The target is the bacterial tellurite resistance protein TehB, or possibly one domain of it. The site spans two helical stretches and their neighboring loops and strands, and the binder is an antibody Fv. Nothing here has been tested at the bench: structures and effects on binding alike are predicted by a model.

Target: MFLQAETIPGLIDNMQRCTKPGGYNLIVAAMNTEDYPCNVGFPFAFKNRELSGYYAGWEQLKYNEDVGELHRTDAQGNRIKLRFATLLARKPA

Starting binder: VH: EVQLVESGGGLVQPGGSLRLSCAASGYSSSVPEYHWVRQAPGKGLEWVARVYFDDGITSYNQKFKGRFTLSVDNSKNTAYLQMNSLRAEDTAVYYCARLGLFWWGQGTLVTVSS VL: DIQMTQSPSSLSASVGDRVTITCRSSQSLDDSNGNGILHWYQQKPGKAPKLLIYTIDNLQSGVPSRFSGSGSGTDFTLTISSLQPEDFATYFCSQTHGTTFTFGQGTKVEIK

Predicted complex (target, then binder):
Amino acid sequence: MFLQAETIPGLIDNMQRCTKPGGYNLIVAAMNTEDYPCNVGFPFAFKNRELSGYYAGWEQLKYNEDVGELHRTDAQGNRIKLRFATLLARKPA
Amino acid sequence: EVQLVESGGGLVQPGGSLRLSCAASGYSSSVPEYHWVRQAPGKGLEWVARVYFDDGITSYNQKFKGRFTLSVDNSKNTAYLQMNSLRAEDTAVYYCARLGLFWWGQGTLVTVSS
Amino acid sequence: DIQMTQSPSSLSASVGDRVTITCRSSQSLDDSNGNGILHWYQQKPGKAPKLLIYTIDNLQSGVPSRFSGSGSGTDFTLTISSLQPEDFATYFCSQTHGTTFTFGQGTKVEIK
Repeated sequence: MFLQAETIPGLIDNMQRCTKPGGYNLIVAAMNTEDYPCNVGFPFAFKNRELSGYYAGWEQLKYNEDVGELHRTDAQGNRIKLRFATLLARKPA
Repeated sequence: EVQLVESGGGLVQPGGSLRLSCAASGYSSSVPEYHWVRQAPGKGLEWVARVYFDDGITSYNQKFKGRFTLSVDNSKNTAYLQMNSLRAEDTAVYYCARLGLFWWGQGTLVTVSS
Repeated sequence: DIQMTQSPSSLSASVGDRVTITCRSSQSLDDSNGNGILHWYQQKPGKAPKLLIYTIDNLQSGVPSRFSGSGSGTDFTLTISSLQPEDFATYFCSQTHGTTFTFGQGTKVEIK
């Protein structure tokens, strides 16, 4: 049986389903953006505001897309920089 | 693929009642929440309400003044919209939707007419 | 509540034309807490709305690249770069601020 049209939207829907009203989801996930493309082999990276969009209708206490660093380095020896979507949202009670 | 199917629409007289259903298929576990959105003929979209499966907790667009009541039957993976004291202006196609309105059903028509 | 106003209410255009639809909110949708989410939907006669663009400028899977979104603050735009016959439809914006949802009144696009 197939529940999902997209792997990641289905995972988010399941996380939301498993949260009781008044409960929280806290998510930090790598992004693939024009200014910080994701060239590492992550199975999925969010687009701008994609994660926030899945939480439409929740009370979003925090959302940012700040730049962070991985432990891995690029061919020039610099730490790889990506944007990370950080979401703290509360399911309405 | 998740599919949402609305049913229960039909013709009803003003003052009457009708219960709409939204059933989810292609889902291996209970559906956590539903939204109802309606559209009067030739008009725009209007958010009606939301229900959560765990506690049956609901949020309503205040416009409906408690005439609409939501419930969930987790054993059937189905949400219900009970509509009472229906008025002509409640004539619309009623859609159910999920995941912040990313996923929509095909709608069921409610006609309130003498 | 936030009100959403679309313009124009309707338009007629030829195949190949560039079409622009605007949506204006009564309050800024730019919120440091991630509140304020704007989507665009396409609805063909007798069909349910179909998500085209989510969170301002992201194309939904399967949507042709001729569709694009832009905007910030109170002003948002849906653009069809080269109108095709299958794009005859009504287009709606929606926003979410906090826990409620509101929609624009719609824009009907007719092909000449």

Numbering runs sequentially along each chain rather than following an antibody scheme. Binder residues carry HC (heavy chain) or LC (light chain), and unprefixed residues are the target's. At the start, the HC meets P9, D13 and R17 on one helix and reaches P21, K91 and P92. The LC lies along K47 to G57, sharing the second helix with CDR-H3. Each trial edits the template, the best design so far.

## Trial 1: HC D54Y and HC L99Y

Together, HC D54Y and HC L99Y are predicted to be unfavorable for binding. In the template, HC D54 in CDR-H2 only grazes P21, while HC L99 in CDR-H3 rests against P9, D13 and Y54. The variant cannot be placed reliably, so there are no new contacts to explain the result. The template stays.

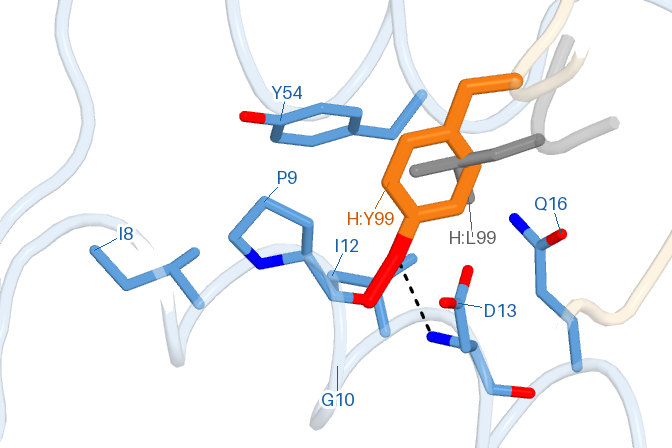
HC L99Y near target P9, D13 and Y54, with the old side chain gray, the new one orange and target residues blue. Only one of the repeated predictions is pictured each time, with dashes for its possible hydrogen bonds; some don't hold up in repeat predictions, and the text doesn't count them.

## Trial 2: HC P32A

The HC P32A variant is predicted to bind much better. The CDR-H1 proline touches only R17, whereas alanine nestles against D13, Q16 and R17 and makes a backbone hydrogen bond to D13. Proline lacks an amide hydrogen, so freeing the backbone plausibly lets this loop dock onto the helix, outweighing hydrogen bonds lost at HC S30 and LC T55. This becomes the template.

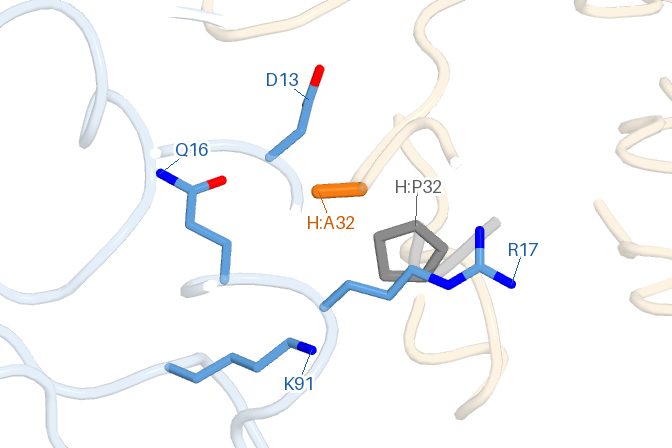
HC P32A with target D13, Q16 and R17.

## Trial 3: HC D55Y

With HC D55Y, the modelled complex stays about as strong as before. This CDR-H2 position keeps its contact with P21 but trades a salt bridge to K91 for packing against K20, and HC N77 gains a hydrogen bond to R17. Gains and losses may cancel, and the edit is not kept.

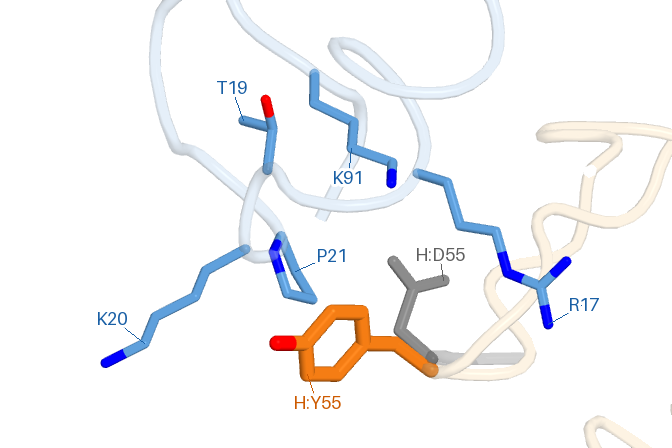
HC D55Y with target K20, P21 and K91.

## Trial 4: LC D31N and LC T96V

The predicted grip of the LC D31N, LC T96V variant tightens. LC position 31 in CDR-L1 sheds a charge but has no stable target contact either way. LC position 96 in CDR-L3 touches A56 before and after, and swapping a hydroxyl for a methyl may suit that nonpolar neighbor. Neither edit can be credited alone, and both enter the template.

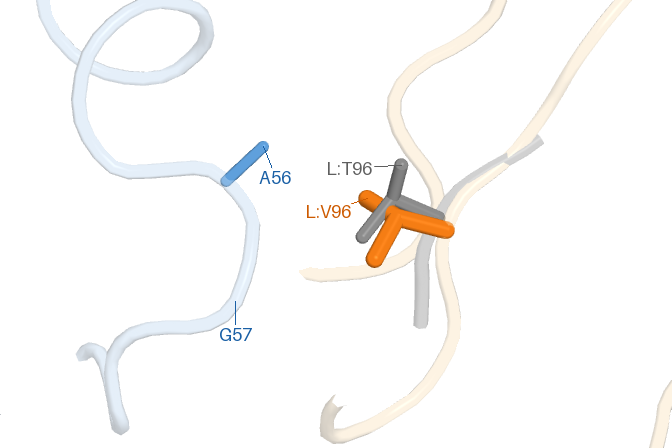
LC T96V with target A56 and G57.

## Trial 5: HC V31D

The edit is HC V31D, and the computed outcome is a steep decline in binding. The CDR-H1 valine brushes D13 and R17; aspartate only brushes R17, forming no salt bridge. HC A32 loses its hold on D13 and Q16, and HC R98 ends up near the like-charged R17. An acid close to D13 may push the loop out of place. The template stays.

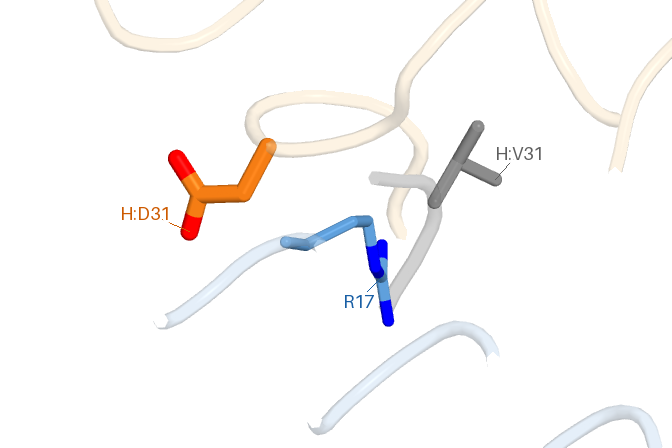
HC V31D near target R17, with the old binder laid onto the new pose.

## Trial 6: HC S30Q and LC N35I

HC S30Q with LC N35I is predicted to be neutral for binding. In CDR-H1, serine skims the first helix, while the longer glutamine lies against R17 and hydrogen-bonds to it. LC position 35 in CDR-L1 makes no lasting contact in either form. The added bond brings no evident benefit, and neither edit is kept.

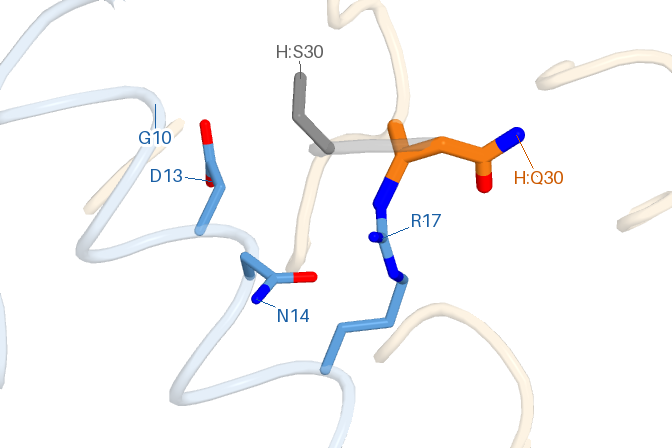
HC S30Q with target D13, N14 and R17.

## Trial 7: HC D54S and LC I37F

The variant with HC D54S and LC I37F is predicted to bind much worse. HC D54, which in this template forms a salt bridge with R17, gives way to a serine bonded to the R17 backbone. In CDR-L1, LC I37 sits against G53 and A56, and phenylalanine extends to S52 and Q60 too, while LC T55 loses its hydrogen bond to N48. This trial alone cannot assign the blame. The template stays.

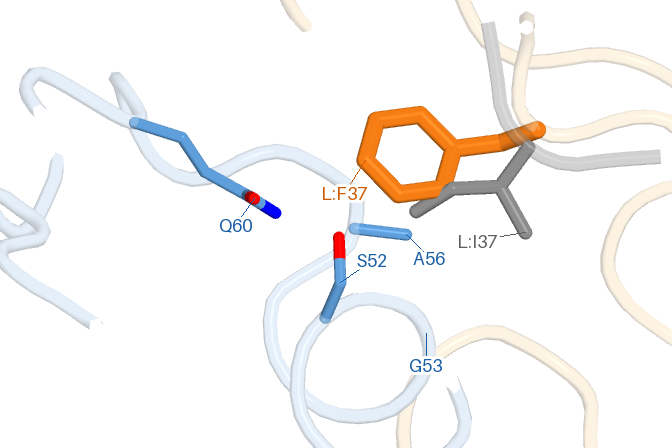
LC I37F with target S52, G53, A56 and Q60.

## Trial 8: HC Y52F and HC D54S

Owing to HC Y52F and HC D54S, the modelled complex strengthens. HC position 52 in CDR-H2 loses its hydrogen bond to W58 but now packs against that residue, as well as K91 and P92, a setting that may suit a nonpolar ring. HC S54 again replaces the salt bridge with a bond to the R17 backbone. The credit cannot be divided, and both edits join the template.

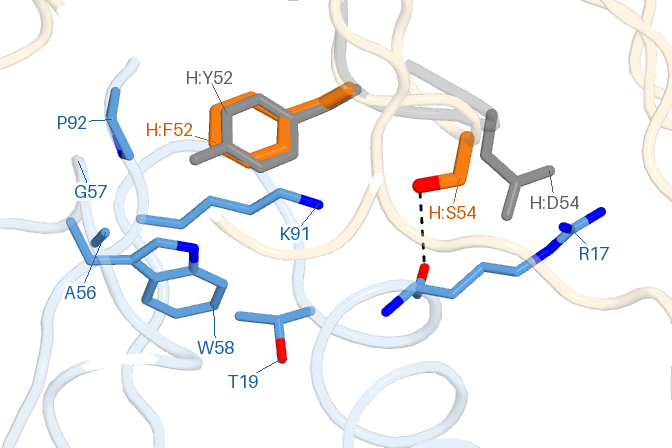
HC Y52F and HC D54S with target R17, W58, K91 and P92.

## Trial 9: LC I37F

The predicted grip of the LC I37F variant loosens sharply. The ring again adds S52 and Q60 to isoleucine's contacts, but the hydrogen bonds from LC T55 to N48 and HC V31 to R17 disappear. G53 and A56 form a flat patch of helix, where a bulky ring probably props the partners apart. This edit could thus account for trial 7, and it is dropped.

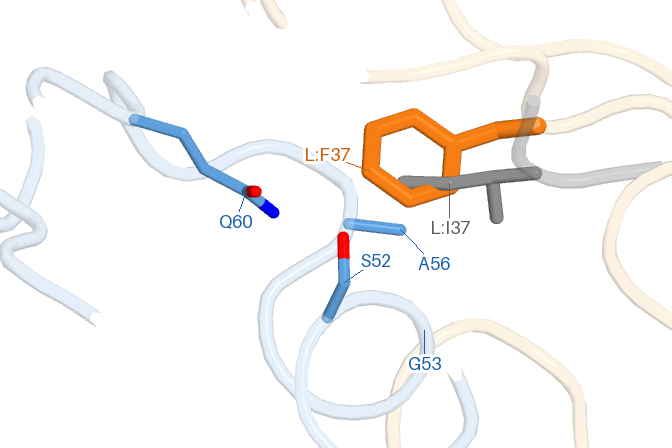
LC I37F with target S52, G53, A56 and Q60.

## Trial 10: HC S30Q

The edit is HC S30Q alone, and the computed outcome is essentially no change in binding. Glutamine leans on R17 where serine only skims it, this time without a hydrogen bond, and LC I56 loses touch with R49. The position seems tolerant, and the template stays.

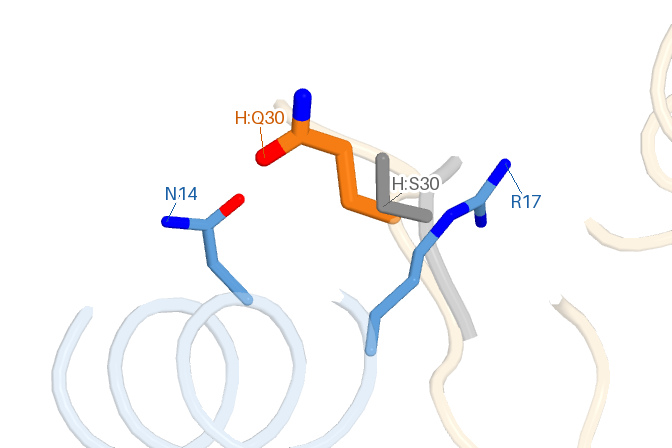
HC S30Q with target N14 and R17.

## Trial 11: HC S30Q and LC I37F

HC S30Q with LC I37F is predicted to be strongly unfavorable for binding. Glutamine again reaches R17, while phenylalanine leaves G53 for S52 and Q60, and the LC T55 bond to N48 breaks. Given the two single edits, the ring is the likely cause. Neither is kept.

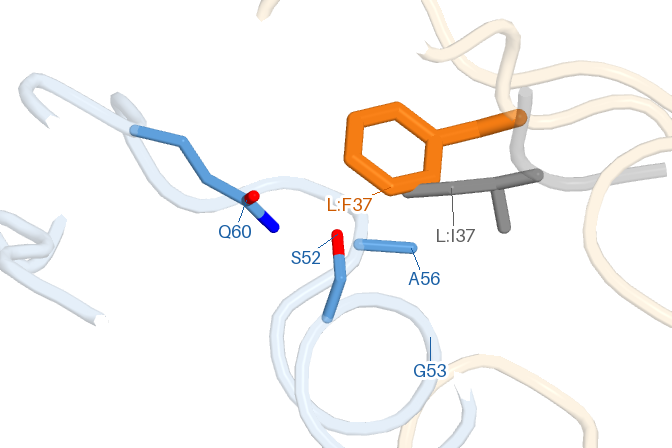
LC I37F with target S52, G53, A56 and Q60.

## Trial 12: HC S30Q and LC N35I

On the current template, the HC S30Q, LC N35I variant is predicted to bind about the same. Glutamine rests on R17, and isoleucine grazes R49 and S52, where asparagine has no settled contact. Such peripheral touches appear to matter little, and the template stays.

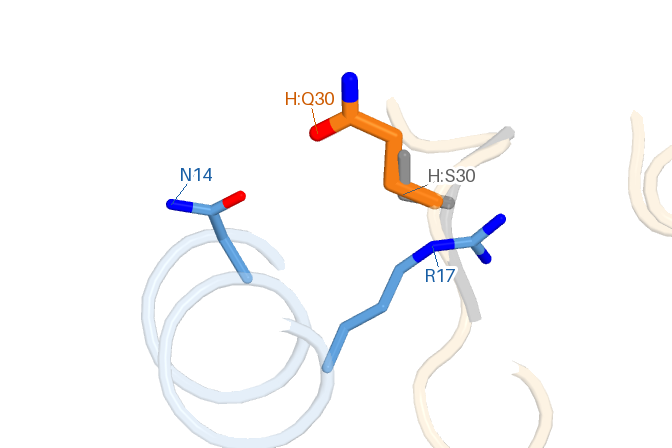
HC S30Q with target N14 and R17.

## Trial 13: HC F53I and LC I37F

With HC F53I and LC I37F, the modelled complex weakens. HC position 53 in CDR-H2 touches R17 with either side chain, and HC N74 gains a hydrogen bond to R17. LC F37 abandons G53 and A56 for S52 and Q60. The decline is milder than with LC I37F alone, but HC F53I is untested by itself. Neither is kept.

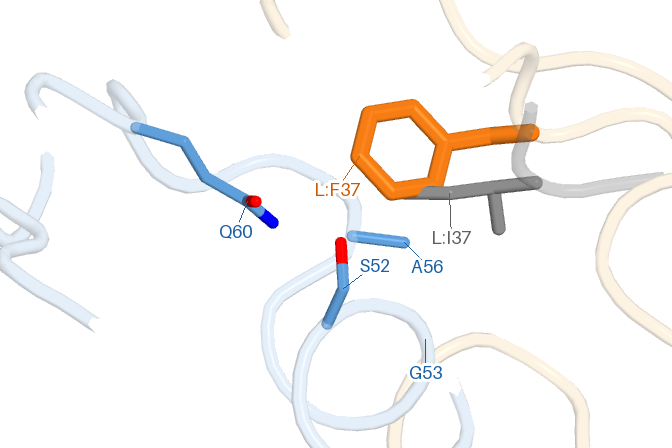
LC I37F with target S52, G53, A56 and Q60.

## Trial 14: HC A32V and LC I37V

The predicted grip of the HC A32V, LC I37V variant loosens greatly. HC V32 still touches D13, Q16 and R17, but its backbone bond to D13 is gone, as is that of HC V31 to R17. LC V37 keeps isoleucine's contacts. A branched side chain may hold CDR-H1 off the helix, though the smaller LC residue could also contribute. The template stays.

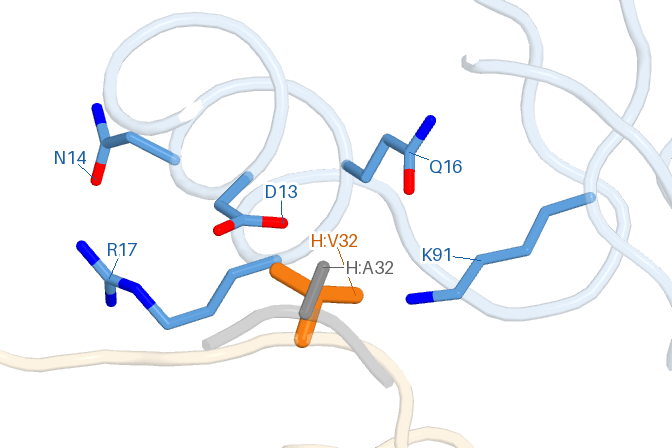
HC A32V with target D13, Q16 and R17.

## Trial 15: HC I57V and LC I37F

The edits are HC I57V and LC I37F, and the computed outcome is a large decline in binding. Shortening HC I57 in CDR-H2 keeps P21 but gives up A93. The LC ring again shifts from G53 toward S52 and Q60, and the bond to N48 is lost. The ring alone produces a similar decline, so the valine's effect is unclear. Neither is kept.

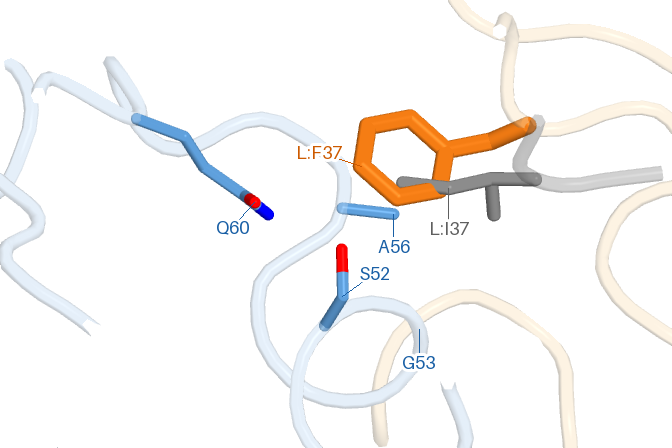
LC I37F with target S52, G53, A56 and Q60.

## Trial 16: LC N35I and LC I37F

LC N35I with LC I37F is predicted to be very unfavorable for binding. CDR-L1 makes new contacts, with LC I35 reaching Y63, LC N33 meeting Q60 and K62, and the ring adding S52 and Q60. Yet CDR-L2 loses its bond to N48 and some packing against R49. A broader footprint apparently does not make up for disturbing the existing one. The template stays.

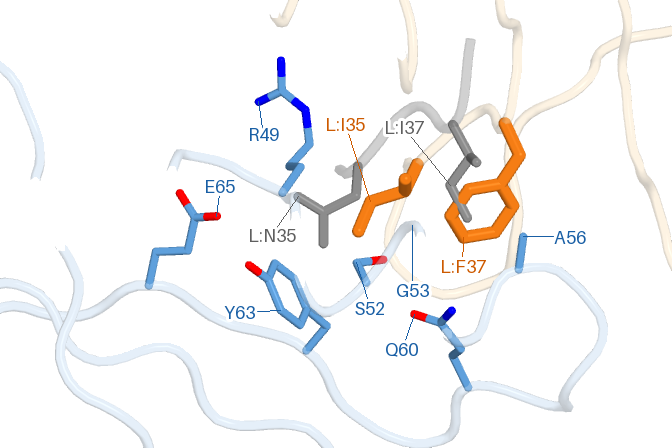
LC I37F and LC N35I with target S52, G53, A56, Q60 and Y63.

## Trial 17: LC H97R

The LC H97R variant is predicted to bind worse. Neither side chain at this CDR-L3 position stays in contact with the target. LC I56 loses R49 and LC N58 loses K47, but the contacts do not explain why. The edit is dropped.

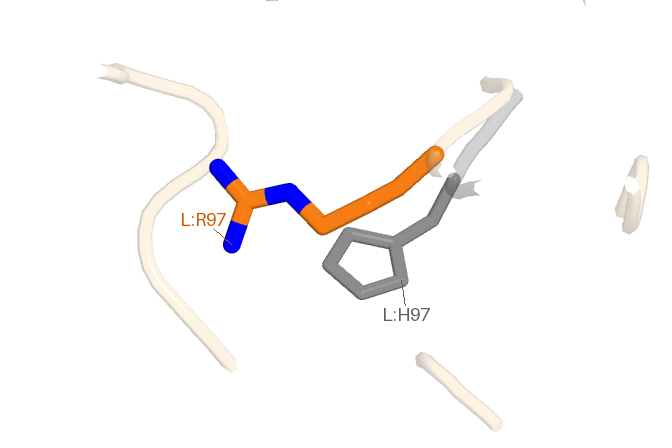
LC H97R, with no target residue close enough to be drawn.

## The resulting design

The best design is the template from trial 8, carrying HC P32A, HC Y52F, HC D54S, LC D31N and LC T96V. It is predicted to bind far better than the start, with moderate confidence in the modelled interface.

Final binder: VH: EVQLVESGGGLVQPGGSLRLSCAASGYSSSVAEYHWVRQAPGKGLEWVARVFFSDGITSYNQKFKGRFTLSVDNSKNTAYLQMNSLRAEDTAVYYCARLGLFWWGQGTLVTVSS VL: DIQMTQSPSSLSASVGDRVTITCRSSQSLDNSNGNGILHWYQQKPGKAPKLLIYTIDNLQSGVPSRFSGSGSGTDFTLTISSLQPEDFATYFCSQVHGTTFTFGQGTKVEIK

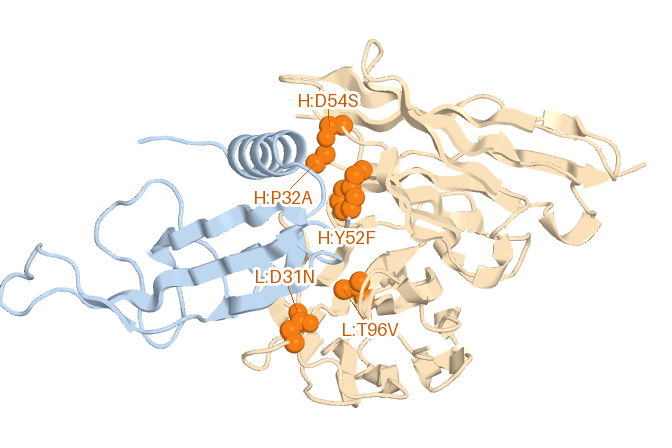
The whole final complex, with the target pale blue, the binder pale orange and side chains that differ from the start as orange spheres.

## What this target wants

Along the D13 to R17 helix, the predictions favor a close approach by the CDR-H1 backbone. That means alanine at HC 32 rather than proline or, less certainly, valine, and no aspartate at HC 31. HC R98 supplies a positive partner for D13, while hydrophobic HC L99, HC F102 and HC W103 cover the P9 and Y54 surface.

In CDR-H2, phenylalanine at HC 52 against W58, K91 and P92 is favored together with serine at HC 54 beside R17. On the flat G53 and A56 patch, the predictions favor medium aliphatic side chains: isoleucine at LC 37 and valine at LC 96, the latter tested only alongside LC D31N. CDR-L2 holds K47 to R49 through hydrogen bonds and the LC D57 salt bridge to R49.

The substitutions tried at HC 30, HC 55 and LC 35 offer no predicted gain. The predictions argue against arginine at LC 97, against tyrosines at HC 54 and HC 99 together, and most consistently against phenylalanine at LC 37.